Redesigning an antibody against a DUF2489 domain-containing protein

A lone tyrosine stands among acidic side chains on a mostly helical site of the target, a DUF2489 domain-containing protein from Gammaproteobacteria. All structures and changes in binding here are computed, not measured.

Target: MDRIFTNESELKRYASKAIELAGSLLESDADYLENVLELNSIGNRLVGEVWETEFHVFGVIASDTDHLPTKRVRPLCSATMLEKSDDELREIISSYRTEVSDACRRILSKYQNV

Starting antibody Fv: VH: QVQLVESGGGLIQPGGSLRLSCAASGFNLRHFSMSWVRQAPGKGLEWVSVISDRGSTSYADSVKGRFTISRDNSKNTLYLQMNSLRAEDTAVYYCARVSLETPSLLYWGQGTLVTVSS VL: QSALTQPPSASGSPGQSVTISCTGTSSDIGGDNYVSWYQQHPGKAPKLMIYEDSERFSGVPDRFSGSKSGNTASLTVSGLQAEDEADYYCSSNIDDSYILVFGGGTKLTVL

The predicted pose of the binder on its target:
């Protein structure tokens, strides 16, 4: 019986992606919201509920940003809407930067080398 | 930008009551534990109280039974109700945002002065 | 509530290093707890410098470092500059809780 859908294989794939995204957030603000939202989704897969885990802050940001356009949605938004949304996103990034950085470092430490 | 602004301090007689407010901006208060810390004139920092994001509270022994910490997430505001005030409660009162991951106080307000004097 | 013990003062010349100690008990610093360090200039609110024993807060220069061994935590300020002249407070949580205790503070003078 082939075990192509084993929990271990999925966990390794999600852990590898989490490491990649955590590294990206530590290096730059490029695609910040998209990377945070993906880490929230991956965190739910890796640890179940993200609260009080290394993924906690991504859940917080996802909750606070659910009204902001992602990269895919931006072309559908007016210039005025994007300006206001980008101002708000900059404030969110500034407000959570320490917690995001700490979470990213914990992810790198926990999931490196399985 | 994270900002915390305390208000409600002033001069009060011993045995009186005051309510301090801490207006938060730049973040949603609902996600965070919040703390009060005080500093008597010319003295060091003294932890007063903390309230969790779920409403659980703790107090320093020196204020237990007289002070009540509370929050109103819809107004993004933290409160400290201070009853049965004593001269030793004279201090600058700071509110602070607690880290999501550790009990560290990441951001502080500028403080509000409470003076308890006859 | 026991206070953490700090020296009341410390001093150093510009460019030198100063270490400020903070001693507690097994219920706080010596337990499974976290030490933080706060800087306060006269008339200003405290500002977080170090948390989780040794992690620098955002914007804090790397000449500030923290460490912990047993019941004692240390803040080291290397390459002293005039703006480092301030009061420094350590803190620890107690018994893996969000209850905090502070040290009495250390006045750092840059000579």
């Amino acid at each position: 019986m082939d075990r192509i859908f084993t929990n271990e294989s999925e966990l390794k794939r999600y852990a590898s992606k989490a490491i990649e995204l955590a590294g990206s957030l530590l290096e730059s603000d490029a695609d910040y919201l998209e990377n945070v939202l993906e880490l929230n989704s991956i965190g739910n897969r890796l640890v179940g509920e993200v609260w009080e885990t290394e993924f906690h802050v991504f859940g917080v940001i996802a909750s606070d940003t659910d009204h902001l356009p992602t990269k895919r949605v931006r072309p559908l938004c007016s210039a005025t809407m994007l300006e206001k949304s980008d101002d708000e996103l900059r404030e969110i990034i500034s407000s959570y930067r320490t917690e995001v950085s700490d979470a990213c470092r914990r992810i790198l430490s926990k999931y490196q080398n399985v | 930008q994270v900002q915390l602004v305390e208000s409600g301090g002033g001069l009060i007689q011993p045995g009186g009551s005051l309510r301090l407010s801490c207006a938060a901006s730049g973040f949603n208060l609902r996600h965070f534990s919040m703390s009060w810390v005080r500093q008597a004139p010319g003295k060091g920092l003294e932890w007063v109280s903390v309230i969790s994001d779920r409403g659980s509270t703790s107090y320093a022994d020196s204020v237990k039974g007289r002070f009540t910490i509370s929050r109103d997430n819809s107004k993004n505001t933290l409160y400290l109700q201070m009853n049965s005030l004593r001269a030793e409660d004279t201090a600058v009162y700071y509110c602070a945002r607690v880290s999501l991951e550790t009990p560290s106080l990441l951001y502080w307000g500028q403080g509000t002065l409470v003076t308890v004097s006859s | 509530q026991s206070a953490l013990t700090q020296p009341p003062s410390a001093s150093g010349s510009p460019g030198q290093s100063v270490t400020i100690s903070c001693t507690g008990t097994s219920s706080d610093i010596g337990g499974d707890n976290y030490v933080s360090w706060y800087q306060q200039h006269p008339g200003k609110a405290p500002k977080l410098m170090i948390y989780e024993d040794s992690e620098r807060f955002s914007g804090v220069p790397d000449r500030f470092s923290g460490s912990k061994s047993g019941n004692t935590a240390s803040l080291t300020v290397s390459g002293l500059q005039a703006e480092d002249e301030a009061d420094y407070y350590c803190s620890s949580n107690i018994d893996d809780s969000y209850i905090l205790v502070f040290g009495g503070g250390t006045k750092l003078t840059v000579l």

The prefixes H: and L: mark the antibody's heavy and light chains, each numbered sequentially, and target residues have no prefix. The starting antibody is the first lead, and each trial is compared with the current lead.

Trial 1. Replacing E with W at position H:101 and F with Q at position L:57 is predicted to be severely damaging. H:E101 forms a salt bridge with R106, and L:F57 rests against T98. The variant cannot be placed reliably on the target, so neither replacement can be singled out.

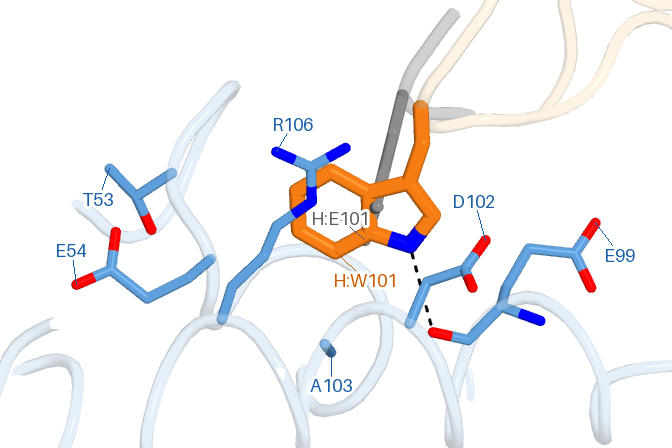
E (gray) to W (orange) at position H:101, with target residues including E54, D102 and R106 in blue. These views use one predicted model apiece and draw its polar contacts as dashes; the text follows the consensus of the predictions, so the two can differ.

Trial 2. L to T at position H:100 gives a much poorer predicted binder. This CDR-H3 leucine lies against V57 and E99. The shorter, more polar threonine probably covers that patch less well, although its own contacts are uncertain.

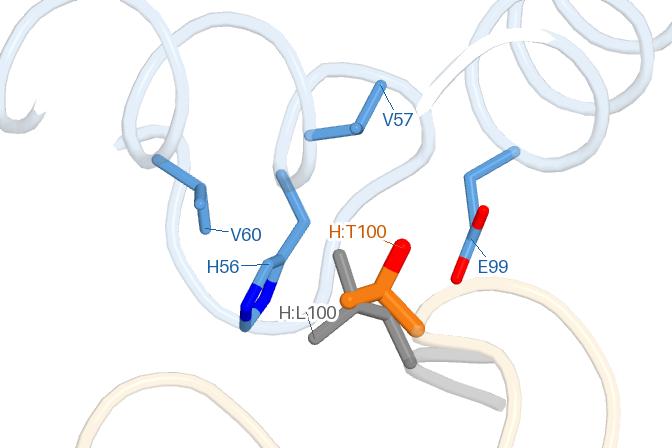
L to T at position H:100, with H56, V57, V60 and E99.

Trial 3. L to P at position H:100 with T to I at position H:102 is predicted to be damaging. H:T102 only grazes R106, whereas H:L100 packs against the target. Proline may sacrifice that packing or bend the loop, but no dependable complex emerges to show it.

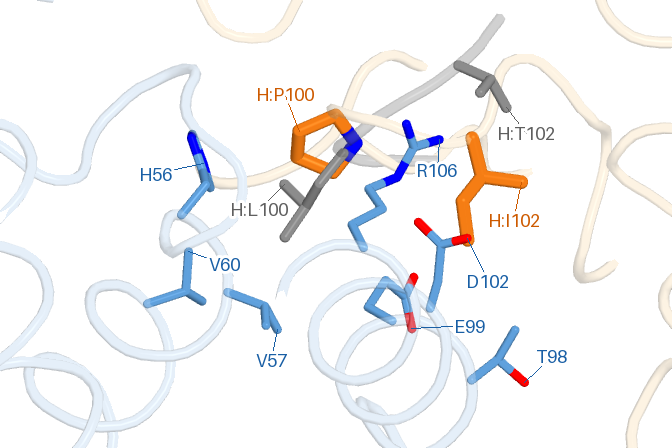
L to P at position H:100 and T to I at position H:102, with V57, E99 and R106.

Trial 4. S to M at position H:99 with E to I at position H:101 is predicted to be advantageous, and both are kept. Methionine brushes T98, E99 and D102, where serine reaches only E99. Isoleucine gives up the salt bridge but lies against H56 as well as R106, while H:L100 gains H56 and H:L106 gains T98. Broader nonpolar contact may outweigh the lost charge pair.

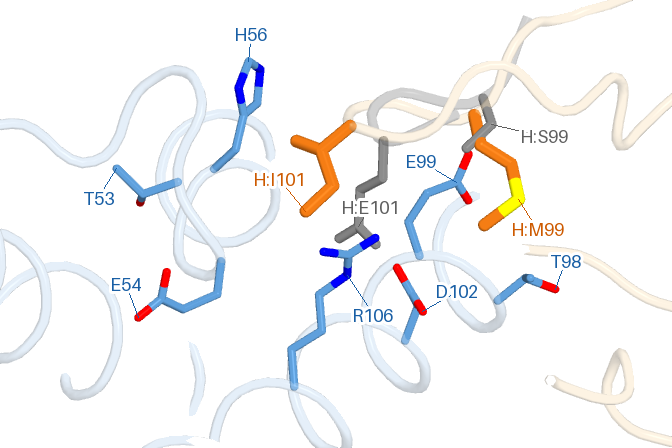
S to M at position H:99 and E to I at position H:101, with H56, D102 and R106.

Trial 5. F to I at position L:57 yields a much better predicted binder, which becomes the current lead. Isoleucine touches T98 less than phenylalanine does, but L:E52 gains a salt bridge to R105 and L:E55 settles against that arginine. The smaller side chain may let CDR-L2 sit more favorably.

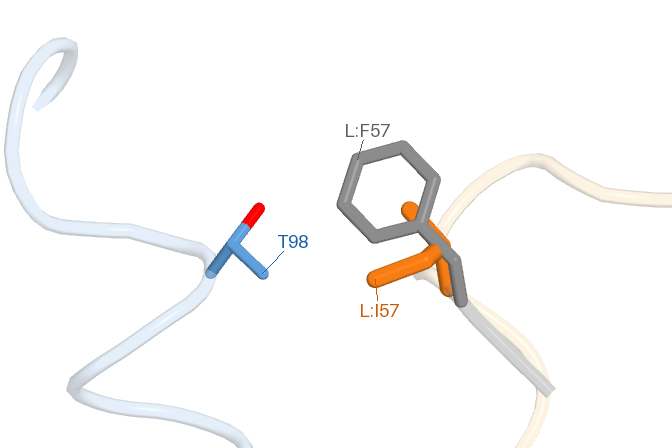
F to I at position L:57, beside T98.

Trial 6. I to G at position H:101 makes a poorer predicted binder. Isoleucine contacts the target's E52, H56 and R106, while glycine holds no lasting contact, suggesting that side-chain bulk is useful here.

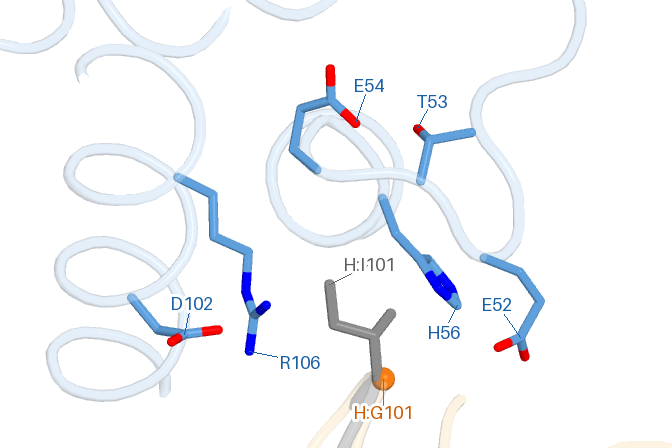
I to G at position H:101, with the target's E52, H56 and R106.

Trial 7. L to R at position H:100 with E to S at position L:52 is predicted to be highly damaging. Leucine covers H56, V57, V60 and E99, and L:E52 pairs with R105 and R106. The variant's placement is uncertain, but putting a charge beside two valines and removing salt bridges could both be costly.

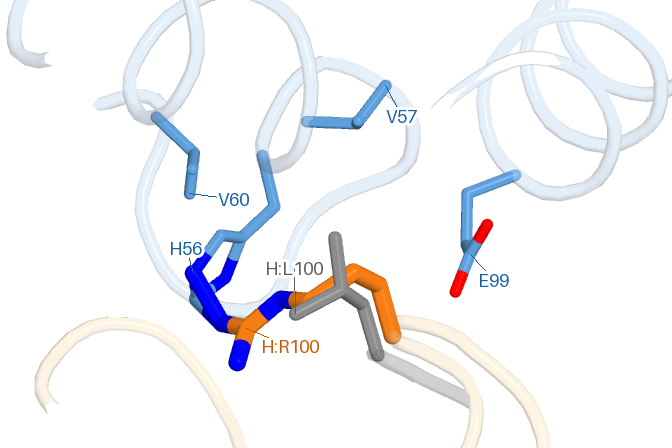
L to R at position H:100, with H56, V57, V60 and E99.

Trial 8. H to N at position H:31 with L to I at position H:106 produces a far poorer predicted binder. Asparagine keeps the V60 contact and D64 hydrogen bond and adds a bond to Y96, while isoleucine still meets T98. H:R30 loses its hydrogen bond to S63, but the contacts hardly explain so large a decline.

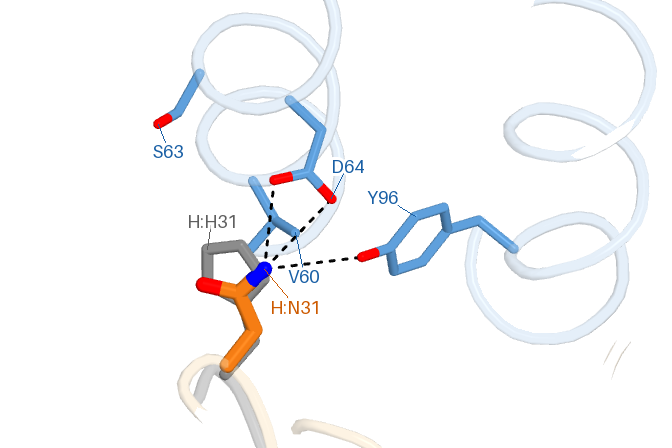
H to N at position H:31, with V60, S63, D64 and Y96.

Trial 9. L to H at position H:100 with Y to H at position H:107 is predicted to be strongly damaging. H:H100 meets the same residues as leucine, while the light contact of H:107 with S94, S95 and T98 shrinks to S95. Contacts alone say little here, though a polar ring may suit V57 and V60 poorly.

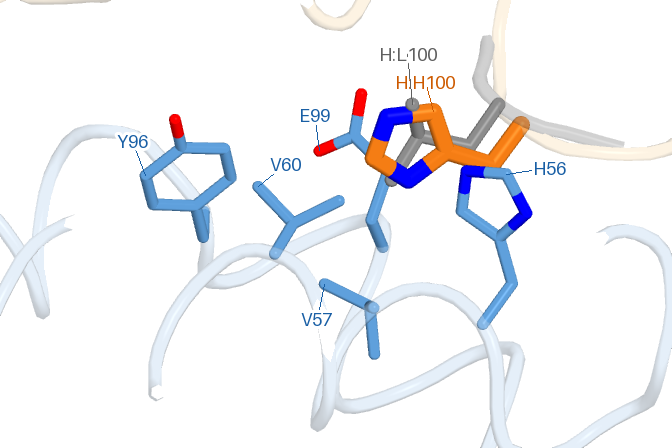
L to H at position H:100, with H56, V57, V60 and Y96.

Trial 10. D to G at position L:32 is predicted to be tolerated, with essentially no change, and is not kept. Neither residue steadily contacts the target from this CDR-L1 position.

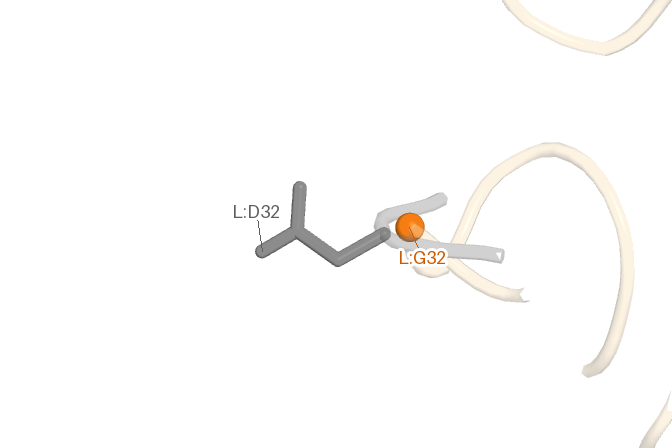
D to G at position L:32, with no target residue near enough to draw.

Trial 11. M to S at position H:99 with E to I at position L:55 gives a much poorer predicted binder. Serine loses methionine's packing against D102, and isoleucine loses glutamate's salt bridge to R105. The effects seem to spread: L:E52 also parts from R105 and sits near the like-charged D102, while H:L100 and H:I101 lose H56.

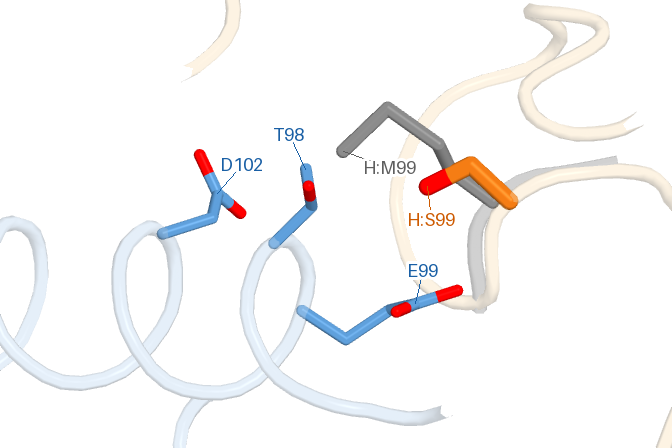
M to S at position H:99, with T98, E99 and D102.

Trial 12. G to N at position H:26 is predicted to be tolerated but neutral, so the current lead stands. Both residues hydrogen-bond to S95 through the backbone, which probably makes the side chain unimportant.

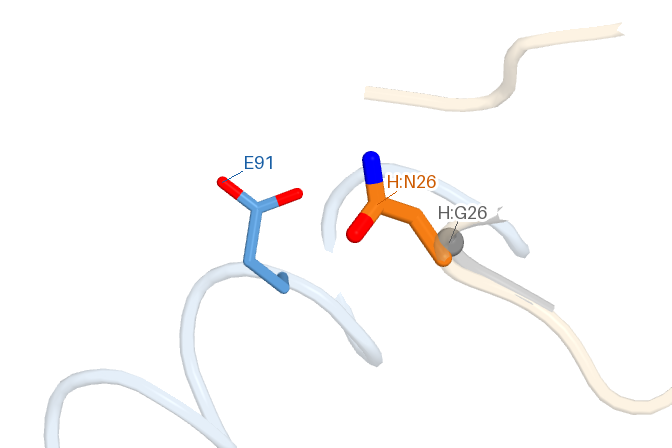
G to N at position H:26, near E91.

Trial 13. F to H at position H:32 with S to T at position H:104 is predicted to be advantageous, and both carry forward. Histidine preserves the ring packing against Y96 and adds a hydrogen bond to it. H:M99 and H:L100 gain contacts around E99 and Y96, though H:G26 loses its bond to S95. H:104 makes no steady contact either way, so histidine is the likelier cause, but it is not tested alone.

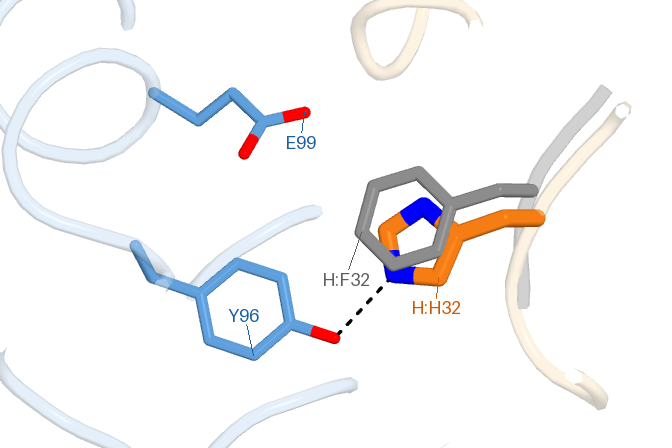
F to H at position H:32, with Y96 and E99.

Trial 14. L to A at position H:106 results in a poorer predicted binder. Leucine leans on T98 and E99, and alanine appears too short to reach them. Hydrogen bonds gained elsewhere to S95 apparently fail to compensate.

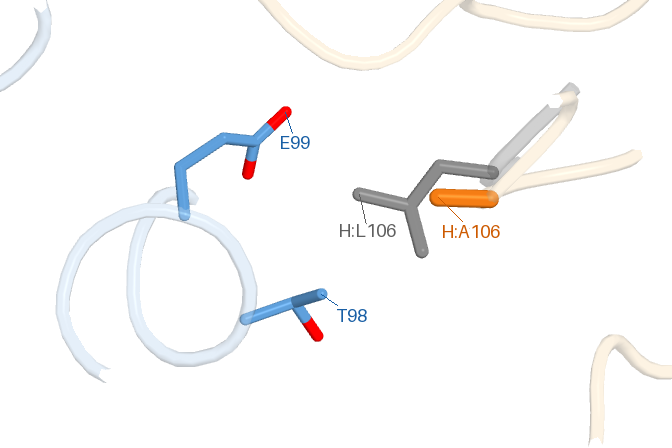
L to A at position H:106, with T98 and E99.

Trial 15. N to D at position H:28 with I to Q at position H:101 is predicted to be very damaging. The antibody shifts, losing the H:N28 hydrogen bond to D64, the H:I101 packing, and the hold of H:R30 on S63 and D64. Neither new residue finds a steady partner. Aspartate may be repelled by D64, and glutamine may be too polar to replace isoleucine.

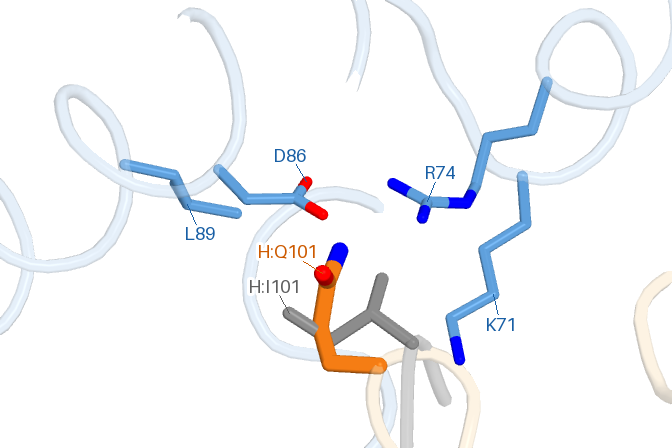
I to Q at position H:101, with the old binder overlaid on the new pose beside K71, R74, D86 and L89.

The best design comes from trial 13 and is a far better predicted binder than the start. It carries H:H32, H:M99, H:I101, H:T104 and L:I57.

Final sequence: VH: QVQLVESGGGLIQPGGSLRLSCAASGFNLRHHSMSWVRQAPGKGLEWVSVISDRGSTSYADSVKGRFTISRDNSKNTLYLQMNSLRAEDTAVYYCARVMLITPTLLYWGQGTLVTVSS VL: QSALTQPPSASGSPGQSVTISCTGTSSDIGGDNYVSWYQQHPGKAPKLMIYEDSERISGVPDRFSGSKSGNTASLTVSGLQAEDEADYYCSSNIDDSYILVFGGGTKLTVL

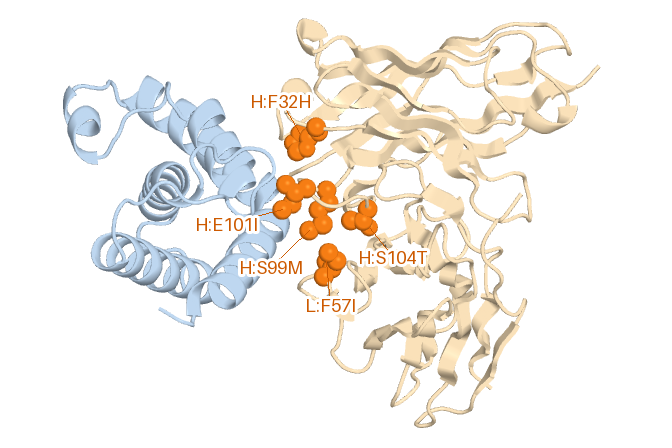
The final complex, with the target pale blue, the binder pale orange and the replaced side chains as orange spheres.

The predictions favor a nonpolar CDR-H3 core: leucine at H:100 against H56, V57 and Y96, isoleucine at H:101 against H56 and R106, methionine at H:99 beside D102, and leucine at H:106 over T98. Around it they favor matched polar groups, with histidine at H:32 bonding to Y96, H:N28, H:R30 and H:H31 facing D64, and H:R97 pairing with E99. On the light chain they favor glutamates at L:52 and L:55 for the target's arginines, and isoleucine over phenylalanine at L:57.

They disfavor polar residues or proline at H:100, very small side chains at H:101 and H:106, an acid beside D64, and removal of the CDR-L2 glutamates. Several of these preferences rest on paired replacements and so remain inferences.